Researcher: How does a binder grip a small patch that mixes greasy side chains with both kinds of charge? It has to cover the nonpolar parts without burying a polar group that has no partner. Our target is an HMA domain-containing protein from Hyphomicrobiales, and the binder is a nanobody.

The target sequence is MSNLTDLSLVLKGFQMETVEMNVVGMDCASCVAKVDKGLRALPGVLDVNVSLNSTIAIVQIDPEIIGADILHETVVDLGYKVSN

The starting nanobody is EVQLVESGGGLVQPGGSLRLSCAASGVTYEINFVGWFRQAPGKGREFVATHYIIGGKPRTNYADSVKGRFTISRDNAGNSVYLQMNSLRAEDTAVYYCLFHEVDPDNPANKRTYWGQGTQVTVSS

Predicted starting complex, target first:
């Protein structure tokens, strides 16, 4: 599924970076949905995967548009913390 | 159809000032993120300044190289963004691009990023 979707991005010289964040304070499915929705709203965010079980958010970004610091600020503004 | 109009670039001496403007029209949804980026010859595009709103709280970020010298601002309607550039240096020479990001607040996968065509800023004596 993702392989076929990503082919045109690779052919266009697409750059992708993966940012992993531990999102502290997510304890329910609606928390996961809020984090997912908030991150997806940002420019340069290509995909978001948020796991309640591991409390990890994995975000694929275009590093020419957005970086990890704005992702971290967004999580904080949604009401959660990001830990190392 | 979304249209971006950039202006304000040009040739300026070191220590001088310029003000860049970028106006968007034809936007369907909310603009939640605006910014300025630049690209010098032979280099990648780099972040300069952004203004964005998450959860109703506005935030402004600057690249370390421009902090204290550049100021991003946005009009009340939110469809125009400005970059005031003071104390310009030769290393600020680049093509500057505005960025507007629109998102459906009810369905954030329905989003689109628009880039300006770029405006040349040249700092030279």
């Amino acid at each position: 599924m993702s392989n076929l979707t990503d082919l045109s991005l690779v052919l266009k010289g697409f750059q992708m970076e993966t940012v992993e964040m531990n999102v502290v304070g997510m304890d329910c499915a609606s928390c996961v949905a809020k984090v997912d929705k908030g991150l997806r709203a940002l420019p340069g965010v290509l995909d978001v995967n948020v796991s309640l079980n591991s409390t990890i958010a994995i975000v694929q970004i275009d590093p020419e548009i957005i970086g990890a610091d704005i992702l971290h600020e967004t999580v904080v503004d949604l009401g959660y913390k990001v830990s190392n | 159809e979304v249209q971006l109009v950039e202006s304000g670039g040009g040739l300026v001496q070191p220590g001088g000032s310029l003000r860049l403007s970028c106006a968007a029209s034809g936007v369907t949804y909310e603009i939640n993120f605006v910014g300025w980026f630049r690209q010098a010859p032979g280099k990648g595009r780099e972040f300069v300044a952004t203004h964005y709103i998450i959860g109703g709280k506005p935030r402004t970020n600057y690249a370390d190289s421009v902090k204290g010298r550049f100021t991003i601002s946005r009009d009340n309607a939110g469809n125009s963004v400005y970059l005031q550039m003071n104390s310009l240096r030769a290393e600020d020479t680049a093509v500057y691009y505005c960025l507007f990001h629109e998102v459906d607040p009810d369905n954030p996968a329905n989003k689109r990023t628009y880039w300006g065509q770029g405006t040349q800023v040249t700092v030279s004596s």

Modeller: Structures and outcomes here are all computed: a prediction, not an assay, settles each comparison. Numbering runs sequentially along each chain, with no antibody scheme. The site spans helical target residues, including K37, R40, A41, I70, E73, T74, D77 and L78, and loop residues such as L42 to V45 and I65. Each round modifies the current lead, the best design so far, and is compared with it.

Researcher: We begin with I to A at position 54, in CDR2, and D to N at position 106, in CDR3. I54 rests against the target's L42, T74 and L78, while D106 only grazes its K37. What happens?

Modeller: Predicted affinity is essentially unchanged, so the starting design remains the current lead. A54 reaches only T74, N106 has no lasting contact, and the binder's R59 stops leaning on E73. The bulk of isoleucine seems dispensable.

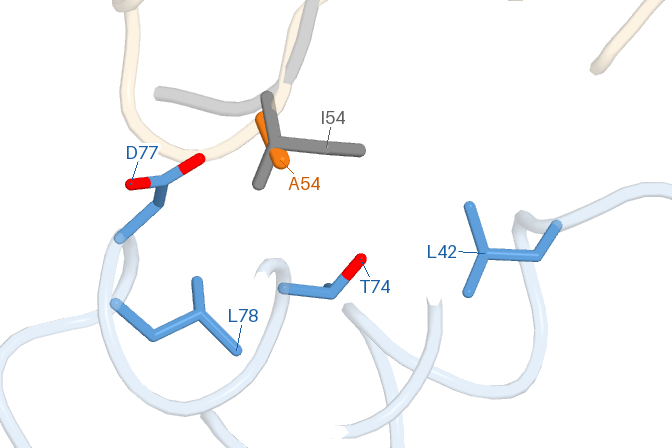
I to A at position 54, with the old side chain gray, the new one orange and the target's L42, T74, D77 and L78 blue. Dashes in these pictures mark polar contacts in a single prediction; a bond that most other predictions lack is treated as absent in the text.

Researcher: What about Y to V at position 52, in CDR2, with V to E at position 103, in CDR3? Y52 lies on the target's I70 and hydrogen-bonds to E73, and V103 touches A41.

Modeller: Predicted affinity decreases sharply, and no reliable binding arrangement emerges. Valine lacks tyrosine's reach and hydroxyl, while glutamate brings charge to a nonpolar contact. Either could be responsible.

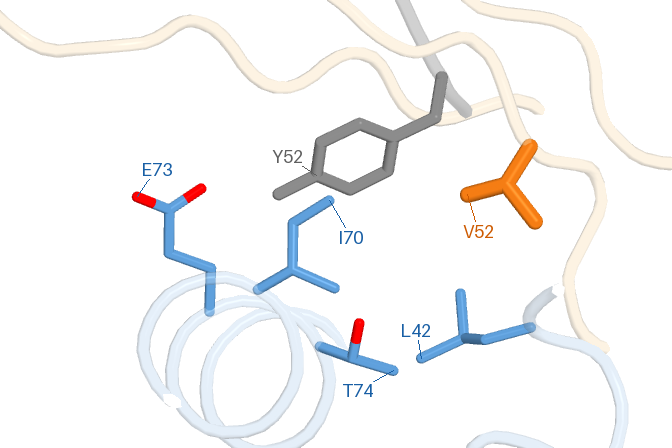
Y to V at position 52, with the target's L42, I70, E73 and T74.

Researcher: Now I to V at position 54 and A to R at position 109, in CDR3. I54 has its contacts with the target's L42, T74 and L78, and A109 has no regular partner.

Modeller: Predicted affinity increases, and this becomes the current lead. V54 sits against the target's G38, L42 and T74, while the binder's R59 loses its packing against E73 and D77. R109 lies along the target's R40 despite their like charges. Arginines can stack their flat ends, which may help, but neither substitution can be credited alone.

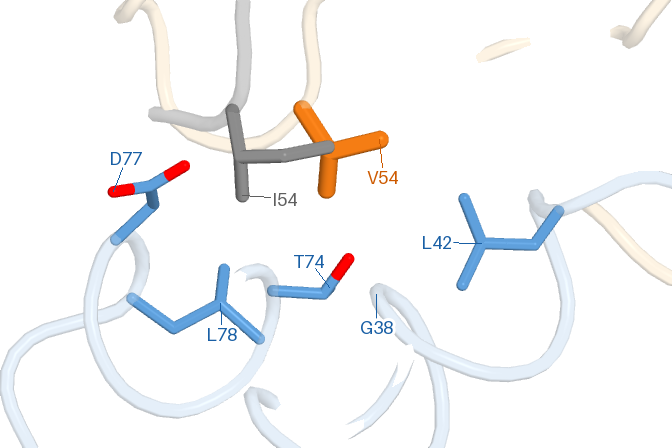
I to V at position 54, with the target's G38, L42, T74, D77 and L78.

Researcher: Take H to Y at position 101 and V to F at position 103, both in CDR3. H101 hydrogen-bonds to the backbone of the target's A41 and touches L42 and P43. V103 also meets A41.

Modeller: There is a large decrease in predicted affinity, and the complex has no dependable placement. Two larger rings may crowd the surface around A41.

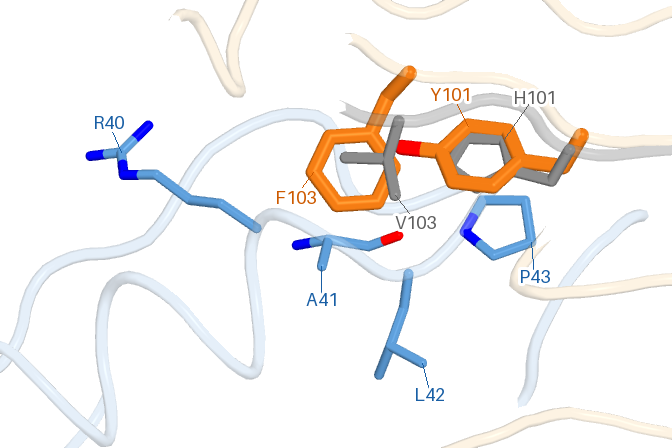
H to Y at position 101 and V to F at position 103, with the target's R40, A41, L42 and P43.

Researcher: And G to A at position 55, in CDR2, with N to D at position 107, in CDR3? G55 brushes the target's D77 and L78, and N107 has no consistent contact.

Modeller: Predicted affinity holds about level, so neither is kept. A55 skims D77 and D107 stays free. The binder's V54 shifts from G38 and L42 to D77 and L78, its P105 backbone gains a hydrogen bond to K37, and its N32 loses one to A41. These changes may offset one another.

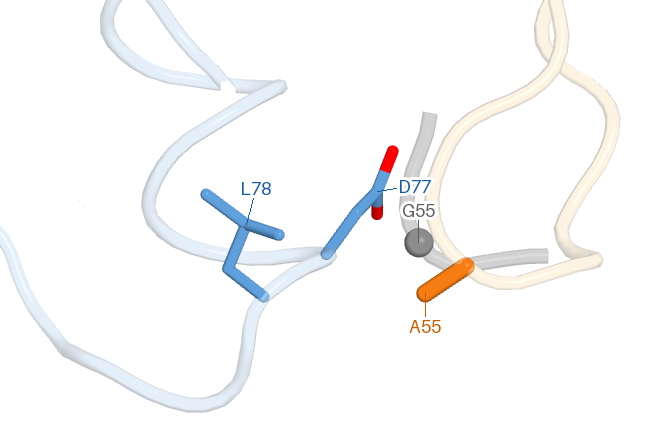
G to A at position 55, with the target's D77 and L78.

Researcher: Next is H to F at position 101 with P to E at position 105, in CDR3. H101 holds the target's A41 backbone, and P105 just reaches K37.

Modeller: Predicted affinity decreases steeply, leaving no trustworthy complex. Phenylalanine cannot supply histidine's hydrogen bond and, like tyrosine, is bulkier. Replacing proline could also disturb the loop.

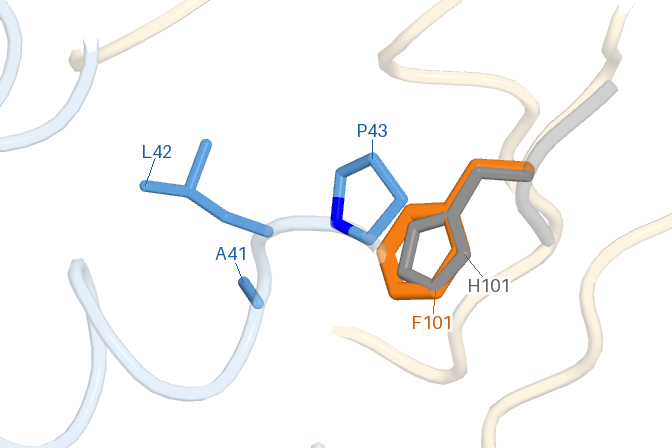
H to F at position 101, with the target's A41, L42 and P43.

Researcher: How about H to N at position 101 and R to Y at position 112, in CDR3? H101 meets the target's A41, L42 and P43, whereas R112 has no lasting contact.

Modeller: Predicted affinity barely moves, and the current lead stands. N101 keeps the A41 hydrogen bond and the P43 contact, and Y112 finds no partner. The binder's L99 gains P43 while V54 loses L42. A compact amide can apparently stand in for histidine.

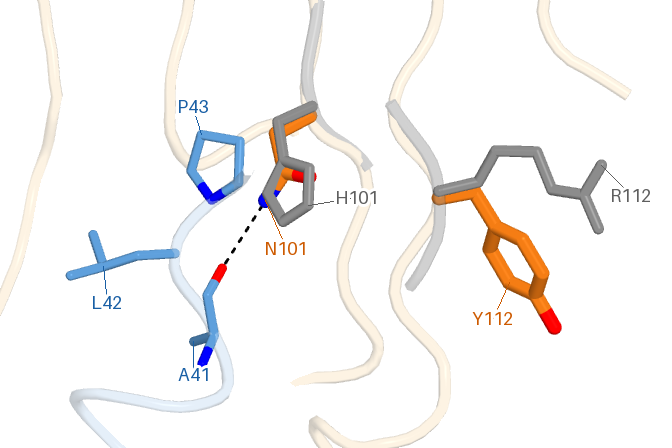
H to N at position 101 and R to Y at position 112, with the target's A41, L42 and P43.

Researcher: Consider N to I at position 32, in CDR1, with V to G at position 103. N32 hydrogen-bonds to the target's A41 backbone, and V103 rests on the same residue.

Modeller: This brings a large decrease in predicted affinity and no convincing bound structure. Isoleucine has no side-chain donor and glycine has no side chain, so two holds on A41 probably go at once.

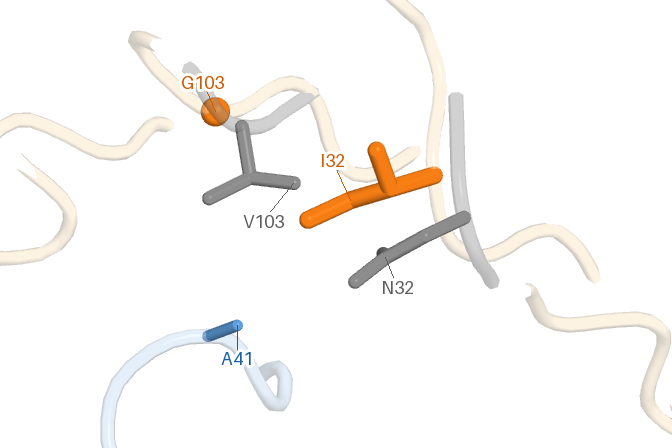
N to I at position 32 and V to G at position 103, with the target's A41.

Researcher: What of F to R at position 33, in CDR1, and Y to N at position 52? F33 covers the target's P43 and I70, and Y52 engages I70 and E73.

Modeller: Predicted affinity decreases heavily, and the binder's placement becomes uncertain. Both rings over I70 give way to polar groups, which plausibly suit that greasy spot poorly.

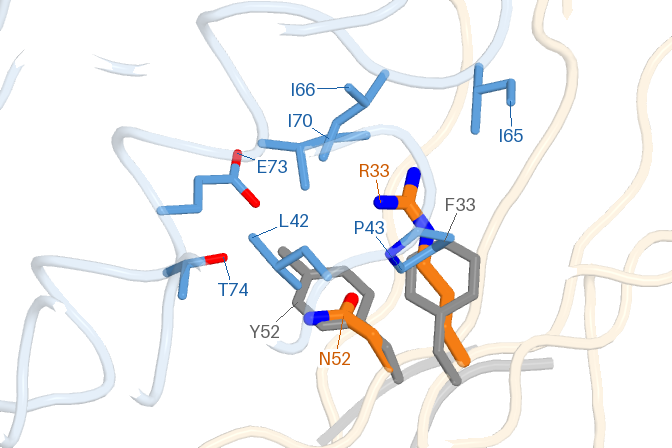
F to R at position 33 and Y to N at position 52, with target residues including P43, I70 and E73.

Researcher: Now H to N at position 101 comes with P to F at position 105. H101 bonds to the target's A41, and P105 grazes K37.

Modeller: Predicted affinity stays about the same, so the pair is dropped. N101 again holds A41 and P43, while F105 only skims K37 and A41, probably too lightly to matter. The binder's L99 gains P43, its V54 moves toward D77 and L78, and its K57 leaves D77.

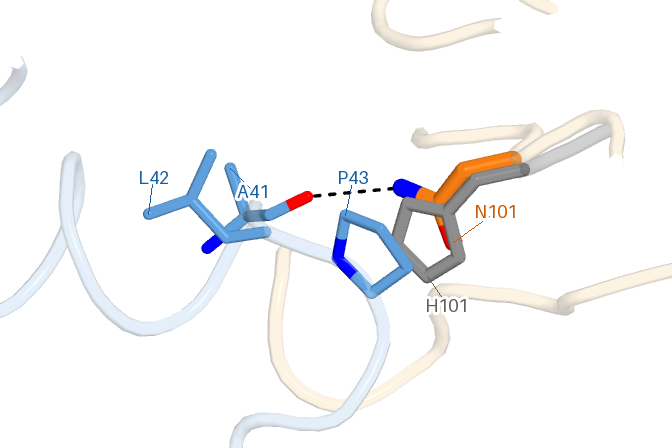
H to N at position 101, with the target's A41, L42 and P43.

Researcher: And H to N at position 101 with P to L at position 105, from those same contacts with the target's A41 and K37?

Modeller: Here predicted affinity increases, and both substitutions join the current lead. N101 holds A41 and P43, the binder's L99 gains P43, and V54 trades G38 and L42 for D77 and L78. L105 has no steady partner. N101 brings no gain in its other pairings, so leucine may contribute, perhaps through loop shape, but the contacts do not explain it.

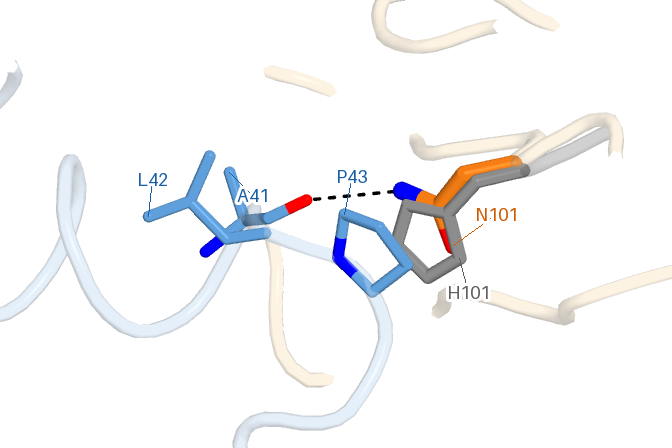
H to N at position 101, shown against the target's A41, L42 and P43.

Researcher: Next comes Y to V at position 52 with P to R at position 108, in CDR3. Y52 engages the target's I70 and E73, and P108 nestles against K37, R40 and A41.

Modeller: The decrease in predicted affinity is large, with no reliable arrangement. Valine again removes the ring and hydroxyl, and arginine would put a flexible positive chain beside two positive target residues. Both are plausible causes.

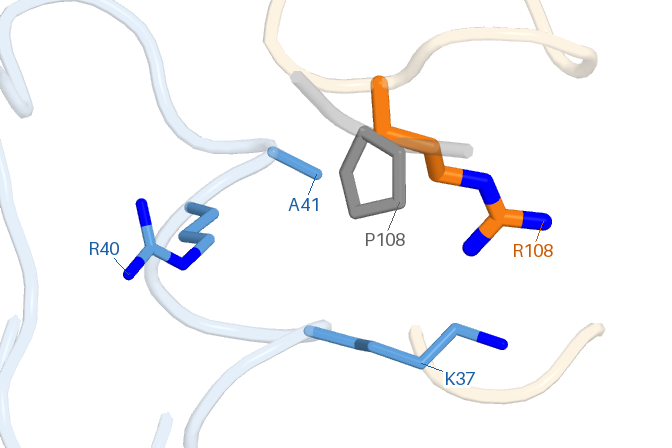
P to R at position 108, with the target's K37, R40 and A41.

Researcher: What about E to P at position 30, in CDR1, and T to I at position 113, in CDR3? E30 has no regular contact, and T113 brushes the target's P43 and G44.

Modeller: Predicted affinity is much the same, and neither is kept. P30 stays free. I113 settles on P43 and I65, but the binder's L99 loses P43 and its K111 loses packing against A41, so contact seems merely redistributed.

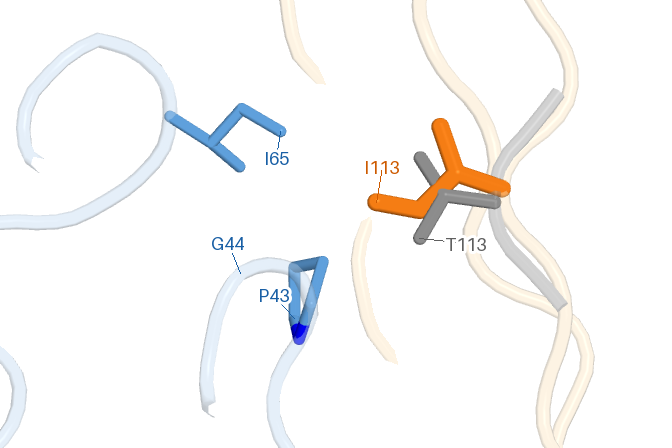
T to I at position 113, with the target's P43, G44 and I65.

Researcher: Suppose T to I at position 113 comes with Y to F at position 29, in CDR1. T113 lightly meets the target's P43 and G44, and Y29 has no lasting partner.

Modeller: Again predicted affinity is steady, and the current lead stays. F29 makes no stable contact, and I113 appears to take over P43 from L99. The binder's K111 shifts its packing from A41 to R40.

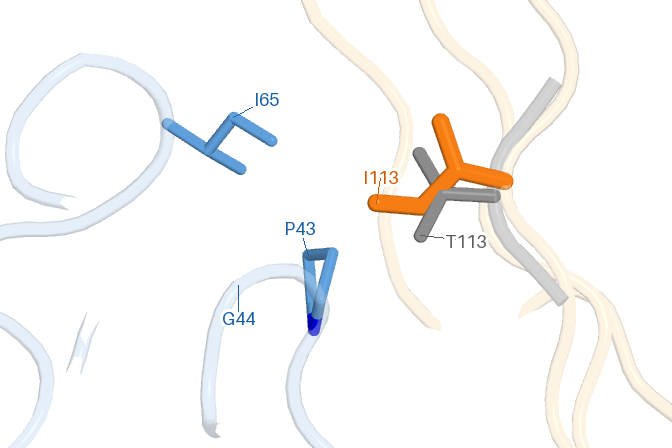
T to I at position 113, beside the target's P43, G44 and I65.

Researcher: Now L to Y at position 99, in CDR3, and T to V at position 113. L99 rests on the target's P43, which T113 grazes.

Modeller: Predicted affinity decreases. V113 touches P43, but Y99 finds no stable contact. The binder's F33 and K111 gain some packing, yet V54 loses L78, and hydrogen bonds from N61 to E73 and K111 to L42 disappear. Since isoleucine is tolerated at 113, the bulky tyrosine is the likelier cause.

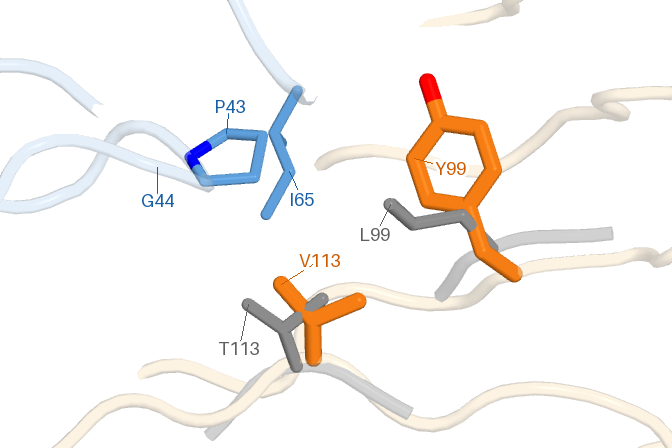
T to V at position 113 and L to Y at position 99, with the target's P43, G44 and I65.

Researcher: How do Y to F at position 52 and P to H at position 108 fare? Y52 contacts the target's I70 and E73, and P108 meets K37, R40 and A41.

Modeller: Predicted affinity decreases greatly. F52 keeps I70 but cannot hydrogen-bond to E73. H108 keeps K37 and A41 but loses R40, which the binder's K111 now leans on. The hydroxyl, proline's rigid fit, or both may matter.

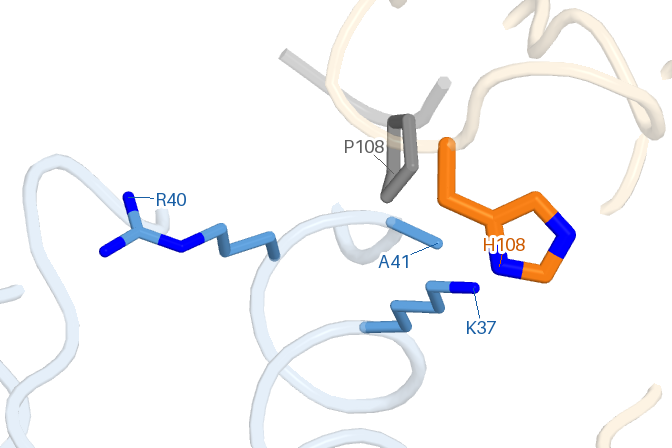
P to H at position 108, with the target's K37, R40 and A41.

Researcher: Take N to D at position 107 with T to I at position 113. N107 has no regular partner, and T113 skims the target's P43 and G44.

Modeller: No real change in predicted affinity follows, so neither carries forward. D107 stays free and I113 reaches P43 and I65. The binder's L99 and K111 lose packing as before, and N61 loses its bond to E73, perhaps cancelling any benefit.

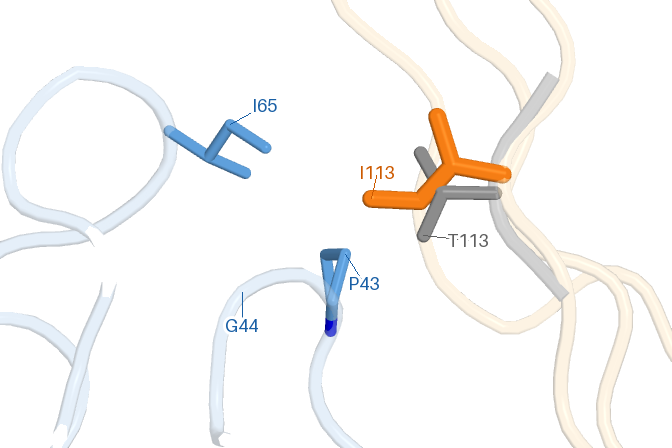
T to I at position 113, near the target's P43, G44 and I65.

Researcher: And K to Q at position 111, in CDR3, with T to H at position 113? K111 hydrogen-bonds to the backbone of the target's R40, L42 and V45 and touches A41. T113 brushes P43 and G44.

Modeller: Predicted affinity decreases drastically, with no credible bound structure. Lysine's charged tip suits a cluster of backbone carbonyls, which shorter, neutral glutamine probably cannot satisfy. Histidine may also crowd the target's loop.

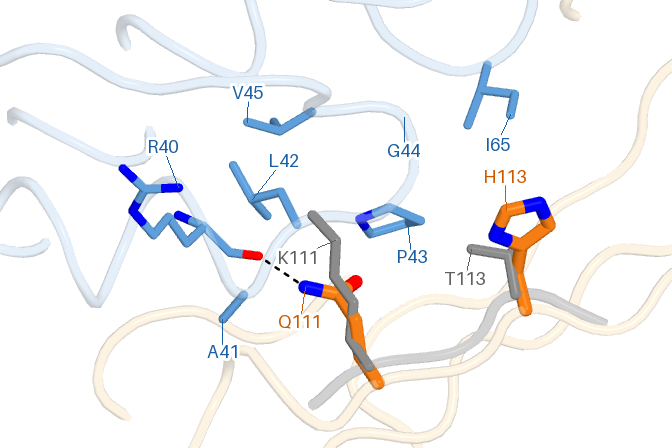
K to Q at position 111 and T to H at position 113, with the target's R40 through V45 and I65.

Researcher: Which design comes out best overall?

Modeller: The one carrying V54, N101, L105 and R109. Its predicted affinity is far above the start's, though the modelled interface is only moderately confident.

Its sequence is EVQLVESGGGLVQPGGSLRLSCAASGVTYEINFVGWFRQAPGKGREFVATHYIVGGKPRTNYADSVKGRFTISRDNAGNSVYLQMNSLRAEDTAVYYCLFNEVDLDNPRNKRTYWGQGTQVTVSS

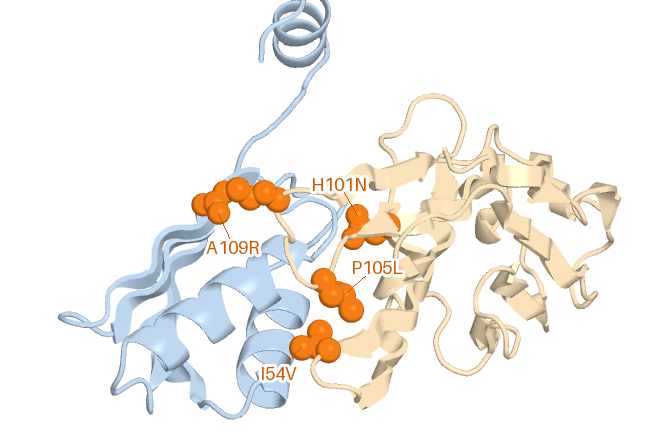
The whole final complex, with the target pale blue, the binder pale orange and side chains that differ from the start as orange spheres.

Researcher: So what does this target want from a binder?

Modeller: The predictions favor hydrogen-bond donors facing its exposed backbone: the binder's N32 and a compact N101 or H101 toward A41, and K111 toward R40, L42 and V45. Small nonpolar V103 and P108 fit around A41. The aromatic F33 and Y52 cover I70, and the target's acids pair with the binder's Y52, N61 and R59. On the binder, the framework's F37 and W115 cover I65, L99 meets P43, and small aliphatic residues suit position 54. L105 and R109 accompany gains without a clear explanation.

The predictions disfavor large rings at binder positions 99 and 101, and replacing Y52, V103, P108 or K111, while extra grease at 113 brings no net gain. All substitutions come in pairs, so each single-position preference remains an inference.